Tuning a minibinder against a Pseudomonadota cyclase

The target is a cyclase from Pseudomonadota, or possibly one domain of it.

Target sequence: MAAYSLLAADAYASDARLFVHHKVKDFKVWQKSYDSFAPEQKKAGVFKKSVYQSVDDANDVTVIHDFHDVEKAKAFATSPQLAEKMSASGLVGKPDIWITKTAEKN

Starting binder: MSEEERRLLEEFDEPYLERVERAFRRRARRRGLSEEQARAAMFIFLAALKGPSREVREEFLRRLERFARER

Computed backbone of the complex, before any changes:
Amino acid sequence: MAAYSLLAADAYASDARLFVHHKVKDFKVWQKSYDSFAPEQKKAGVFKKSVYQSVDDANDVTVIHDFHDVEKAKAFATSPQLAEKMSASGLVGKPDIWITKTAEKN
Amino acid sequence: MSEEERRLLEEFDEPYLERVERAFRRRARRRGLSEEQARAAMFIFLAALKGPSREVREEFLRRLERFARER
């Protein structure tokens, strides 16, 4: 009985997912700029990243960054380094930025 | 100024916006960035701050002001 699994569930409690959606002028130009930011993403705690293009518009881009810590996700999303980088990446309009965590269980 | 930008600015008080704008303008001057790049960076920064408490907003402003002074 003392061998209760104590608890792989605790290892997942803080996982967060940062979503960023924006249009870009030119996906290939944006992608080159995005790829150059990889060292800062790693330092910030991004452990997985995914990039998606809309099926209707190749320049409509959604990015997902996964973190093991909600506070690291918040700090990265609001970092002035990220804002400065994005301002030079050929974005069109205002990005939409939001953070989720694993949903609570019933 | 676009309708999206106007709605975003309305979520923040004017003293806060003045400090944010000043920090990004200072950074741009130090780095040789355009005024348009500085303004874009400001709106991206503000968009990420939707909903936080005053205390959290102040902490991120202090980080921005520090960043603006870096090489």
């Amino acid at each position: 009985m003392a061998a209760y699994s104590l608890l792989a569930a605790d290892a997942y409690a803080s996982d967060a997912r940062l979503f960023v959606h924006h249009k870009v002028k030119d996906f290939k130009v944006w992608q080159k700029s995005y790829d150059s930011f990889a060292p800062e993403q790693k330092k910030a705690g991004v452990f997985k990243k995914s990039v998606y293009q809309s099926v209707d518009d190749a320049n409509d881009v959604t990015v997902i960054h996964d973190f093991h810590d909600v506070e690291k996700a918040k700090a990265f999303a609001t970092s002035p380094q990220l804002a400065e980088k994005m301002s030079a990446s050929g974005l069109v309009g205002k990005p939409d930025i939001w953070i989720t965590k694993t949903a609570e269980k019933n | 100024m676009s309708e999206e930008e106007r709605r975003l600015l309305e979520e923040f008080d004017e003293p806060y916006l003045e400090r944010v704008e000043r920090a990004f303008r200072r950074r741009a001057r130090r780095r040789g960035l355009s005024e348009e790049q500085a303004r874009a960076a400001m709106f991206i920064f503000l968009a990420a701050l939707k909903g936080p408490s005053r205390e959290v907003r102040e902490e991120f402003l202090r980080r921005l002001e520090r960043f603006a002074r870096e090489r």

Every structure and outcome here comes from computation, and no binding has been measured.

The starting binder is the template for the first variant, which changes L to I at position 64 and F to Y at position 67. Both original residues lie against the target's P80, and F67 also reaches Q81 and E84. The variant ranks far worse. It has no reliable modelled placement, so neither substitution can be singled out.

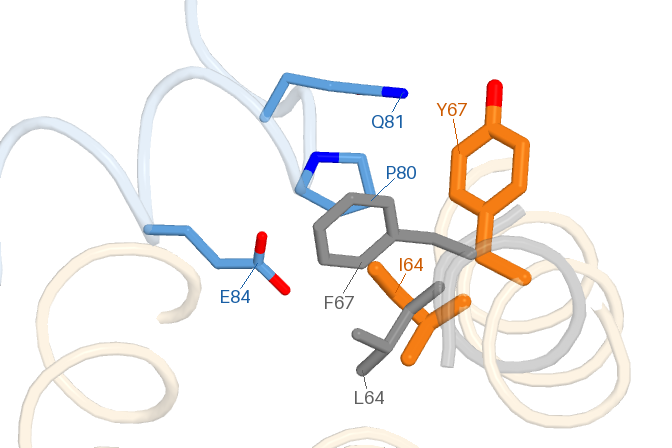
Positions 64 (L to I) and 67 (F to Y) near P80, Q81 and E84, with old side chains gray, new ones orange and target residues blue. Throughout, dashed lines are the polar contacts of just the one model drawn; the discussion ignores those that don't recur across predictions.

Next come A to D at position 48 and F to V at position 60. Both old residues touch the target's T78, with F60 also meeting A75. Predicted binding is much worse, and the docking is uncertain. Burying a charge and shrinking an aromatic side chain could each be costly.

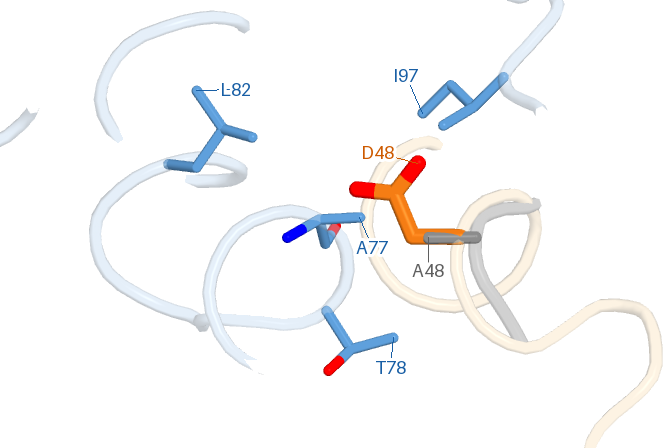
A to D at position 48, overlaid on the template's pose, with the target's A77, T78, L82 and I97.

Another variant changes F to Q at position 60 and F to N at position 67, replacing the rings beside the target's T78 and P80. It ranks far below the template. No dependable complex emerges, perhaps because small amides cover less surface than rings do.

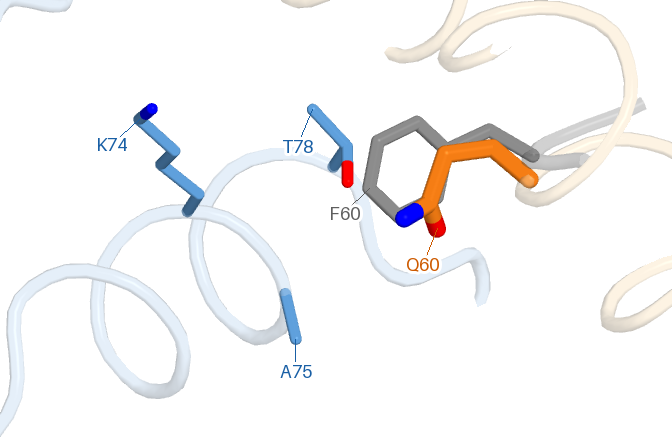
F to Q at position 60, with the target's K74, A75 and T78.

L to F at position 8 is paired with L to R at position 64. L8 has no lasting target contact, while L64 rests on the target's P80. The ranking hardly moves, and the template stays. The binder shifts: F8 meets the target's K94, R64 makes no consistent contact, and R31 forms a salt bridge with the target's E84. Binder residues E4 and F60 lose their contacts, so gains and losses may cancel.

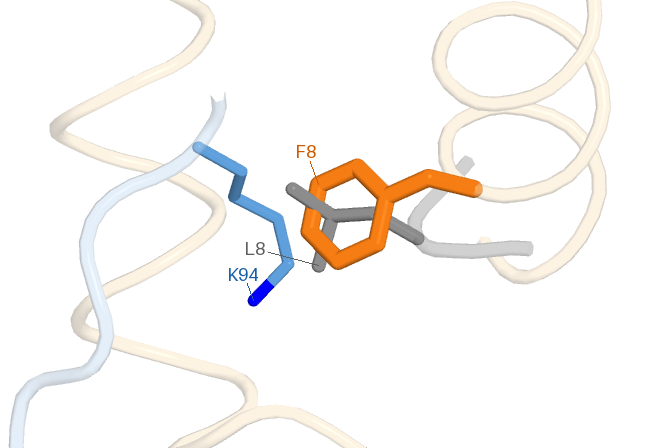
L to F at position 8, with the target's K94.

Now F becomes W at position 24, and R becomes E at position 63. F24 sits against the target's P80 and A83, while R63 only grazes A75 and P80. This variant ranks better and becomes the template. W24 extends its reach to the target's E84, and E63 settles against P80. Both plausibly improve coverage of this helix, though their contributions cannot be separated.

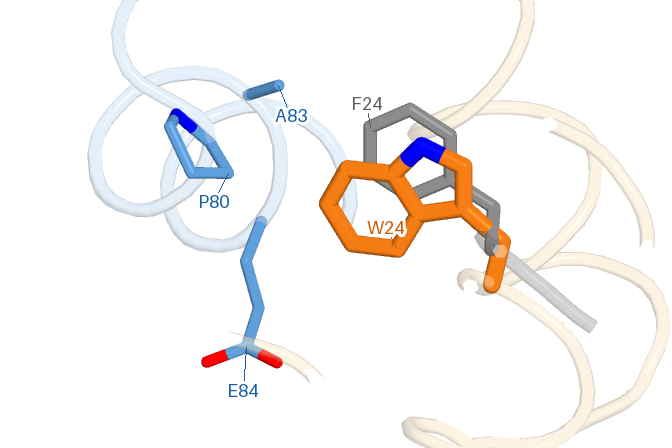
F to W at position 24, with the target's P80, A83 and E84.

E to P at position 14 alters a residue in the binder's second helix with no regular target contact. Predicted binding is essentially unchanged, and the template is kept. The proline also stays out of the interface, which probably explains the indifference.

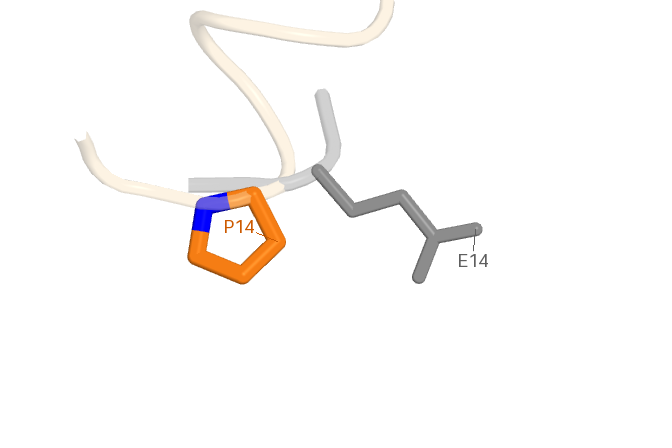
E to P at position 14, with no target residue near enough to draw.

The next substitutions are E to R at position 5 and L to K at position 33. In the template, E5 touches the target's K94, and the loop residue L33 touches E84. The result ranks far worse. Neither new side chain holds a contact. Arginine may be repelled by the target's lysine, but that is not tested alone.

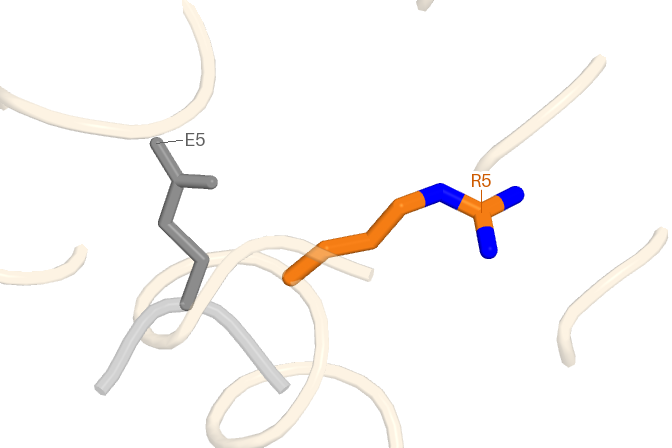
E to R at position 5, with the old binder overlaid on the new pose and no target residue near enough to draw.

A to R at position 41 comes with F to L at position 67. A41 skims the target's A83, E84 and S87, while F67 covers P80, Q81 and E84. Predicted binding falls sharply, leaving no trustworthy placement. Arginine may crowd the interface, or leucine may substitute poorly for the ring.

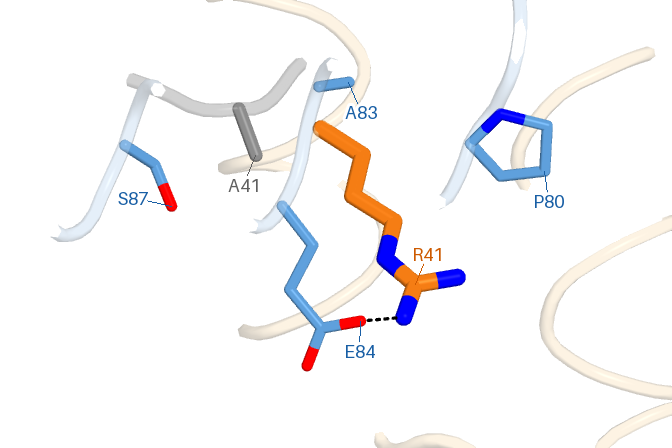
A to R at position 41, with the target's P80, A83, E84 and S87.

F to H at position 60 is made alone, replacing the ring beside the target's A75 and T78. The variant is predicted to bind better and takes over as the template. H60 keeps the contact with T78 and adds a hydrogen bond to it. Histidine likely suits threonine because it offers both a flat face and polar nitrogens.

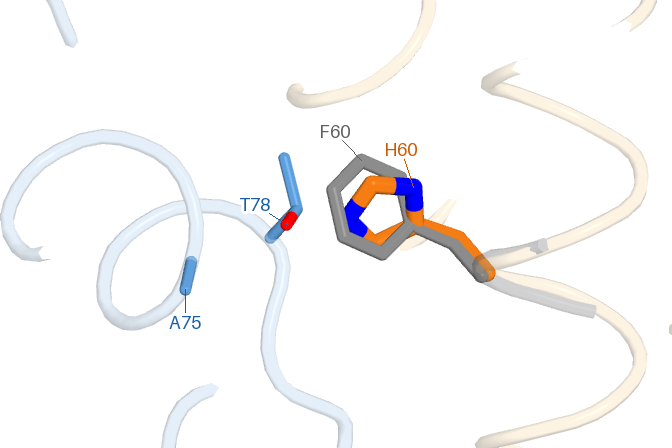
F to H at position 60, with the target's A75 and T78.

The following variant changes W to K at position 24 and I to L at position 44. W24 spans the target's P80, A83 and E84, and I44 nestles among A83, M86 and P95. It ranks much worse. The binder docks differently, with K24 disengaged and L44 beside the target's K94. Disturbing both hydrophobic anchors probably undoes the original fit.

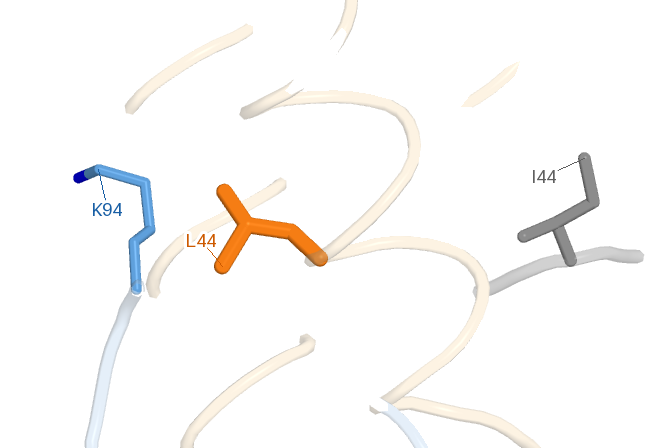
I to L at position 44 with the target's K94, the old binder overlaid on the new pose.

F to R at position 67 replaces only the ring over the target's P80, Q81 and E84. On its own, this sends the ranking far down. The docking becomes unreliable, suggesting that a possible charge pair with E84 cannot make up for the aromatic surface.

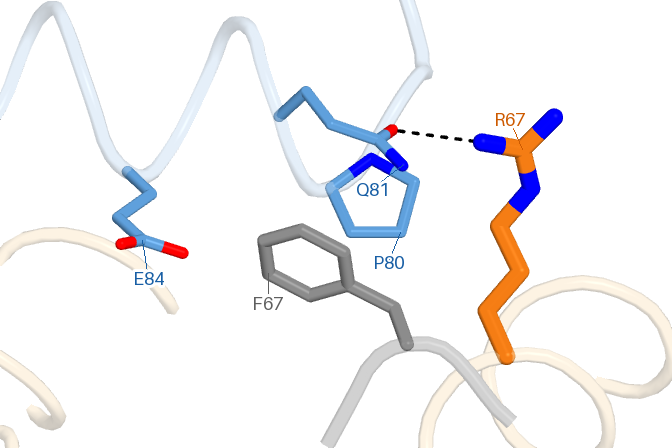
F to R at position 67, with the target's P80, Q81 and E84.

F to R at position 67 is then combined with L to M at position 64, where the leucine now only brushes the target's P80. This too is predicted to bind far worse. In a shifted pose, neither new residue stays on the target, and the binder's A40 and E63 lose their contacts. Methionine apparently cannot compensate for the missing ring.

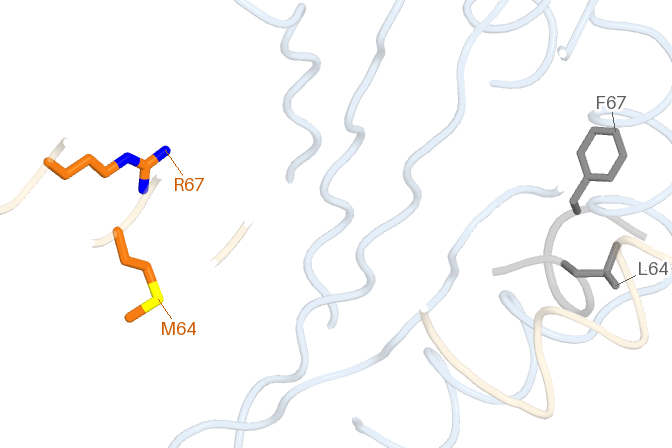
F to R at position 67 and L to M at position 64, with the old binder overlaid on the new pose and no target residue near enough to draw.

A to N at position 47 accompanies F to I at position 67. A47 makes glancing contact with the target's K94, and F67 spans P80, Q81 and E84. The variant ranks worse. N47 has no stable contact, and I67 keeps P80 and Q81 but misses E84. That shorter reach may matter, despite new hydrogen bonds from the binder's Q37 and E63.

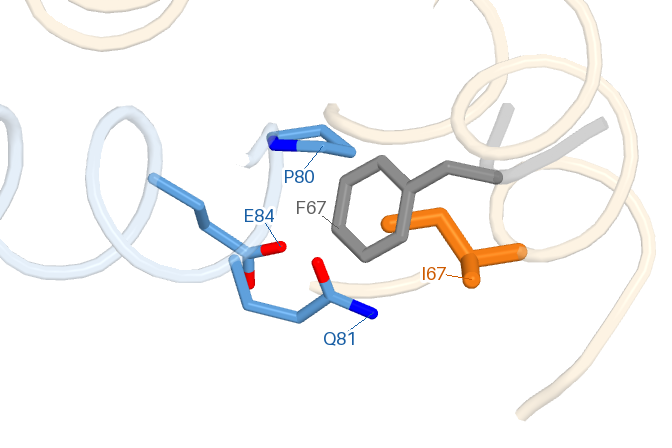
F to I at position 67, with the target's P80, Q81 and E84.

Next are I to V at position 44, against the target's A83, M86 and P95, and L to I at position 64, lightly touching P80. The pair ranks far worse. Both positions keep their partners, although the binder's E4 leaves the target's K94. The contacts do little to explain so large a drop.

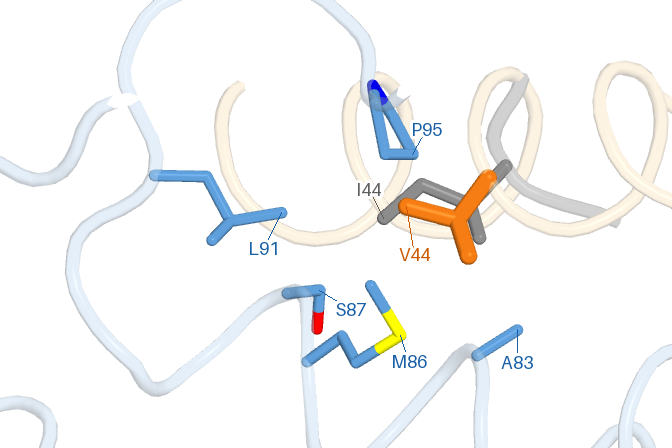
I to V at position 44, with the target's A83, M86, S87, L91 and P95.

Q to Y at position 37 is tried with A to Q at position 41. Both old residues graze the target around S87. Predicted binding is far worse, with no clear docking arrangement. Larger side chains may not fit at one or both sites.

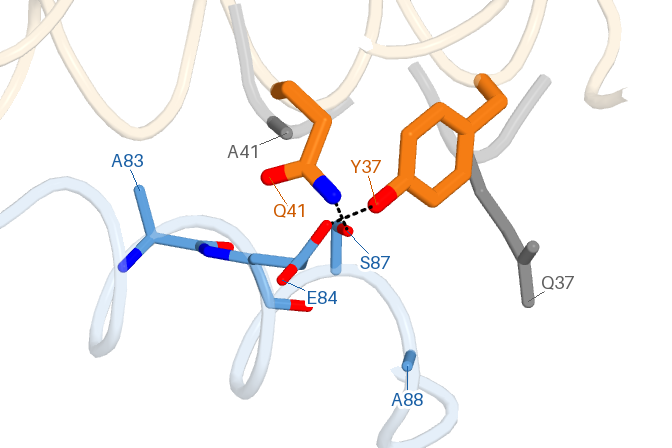
Q to Y at position 37 and A to Q at position 41, with the target's A83, E84, S87 and A88.

R becomes Q at position 27, and A becomes L at position 48. R27 forms a salt bridge with the target's E84, and A48 touches T78. The variant lands far below the template. Q27 manages a hydrogen bond to E84, while L48 meets the target's L82 and I97 in place of T78. The binder's A40 also leaves S87. Losing the charge pair or adding bulk could be responsible.

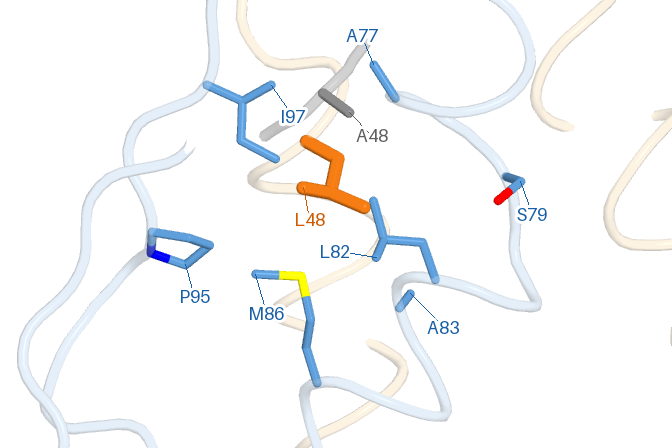
A to L at position 48, with nearby target residues including L82, M86 and I97.

L to R at position 33 joins F to Y at position 67. L33 is now only marginally in contact with the target's E84, while F67 covers P80, Q81 and E84. The ranking is about level, so the template stands. R33 brushes the target's A88, and Y67 retains the ring's contacts while hydrogen bonding to E84. Tyrosine therefore seems tolerable. That casts suspicion on isoleucine at position 64, which appears in the first variant and another that ranks far worse.

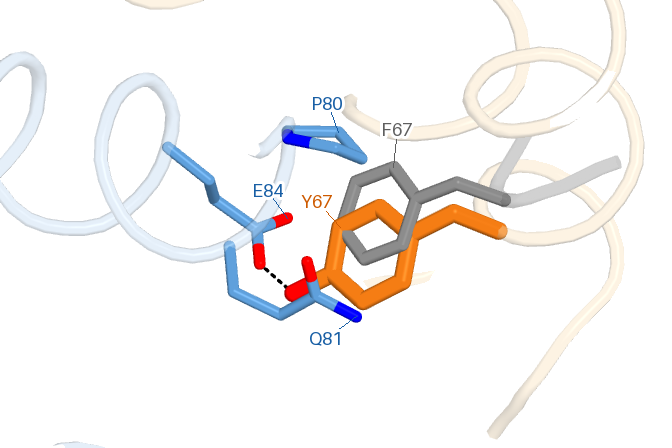
F to Y at position 67, with the target's P80, Q81 and E84.

E to P at position 14, away from the target, returns alongside A to F at position 40, which touches the target's S87. This variant ranks better, and both substitutions are carried forward. F40 keeps S87 and reaches the target's L91 and P95, while the binder's Q37 gains a backbone hydrogen bond with S87. P14 still makes no contact and was neutral alone on an earlier template, so the likely cause is phenylalanine covering a hydrophobic patch beyond alanine's reach.

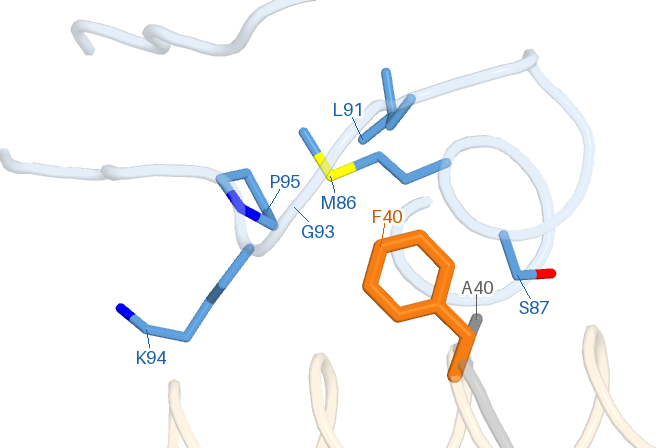
A to F at position 40, with nearby target residues including S87, L91 and P95.

This last variant is the best overall. With P14, W24, F40, H60 and E63, it ranks far better than the start, and its interface is predicted with confidence.

Final binder: MSEEERRLLEEFDPPYLERVERAWRRRARRRGLSEEQARFAMFIFLAALKGPSREVREEHLRELERFARER

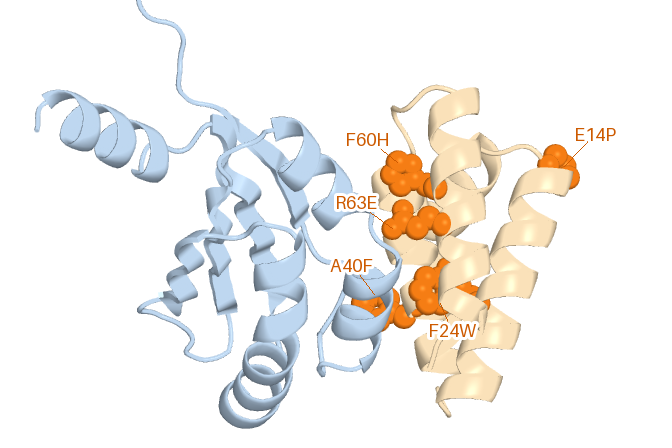
The final complex, with the target pale blue, the binder pale orange and side chains that differ from the start as orange spheres.

The predictions favor broad hydrophobic coverage of the target from P80 to P95. On the binder, that means aromatic rings at positions 24 and 67 around the target's P80 and E84, with phenylalanine or possibly tyrosine at 67. It also means isoleucine at 44 against A83, M86 and P95, and phenylalanine at 40 reaching L91. At the target's T78, the favored partners are histidine at 60 and a small alanine at 48. The binder's R27 and E4 supply opposite charges for the target's E84 and K94, while E63 and L64 border P80.

The clearest thing to avoid is arginine at position 67, and other nonaromatic residues there also look unpromising. The predictions further caution against larger side chains at 41 and 48, replacing I44 or W24, isoleucine at 64 and a positive charge at 5, though each of these warnings rests on paired substitutions.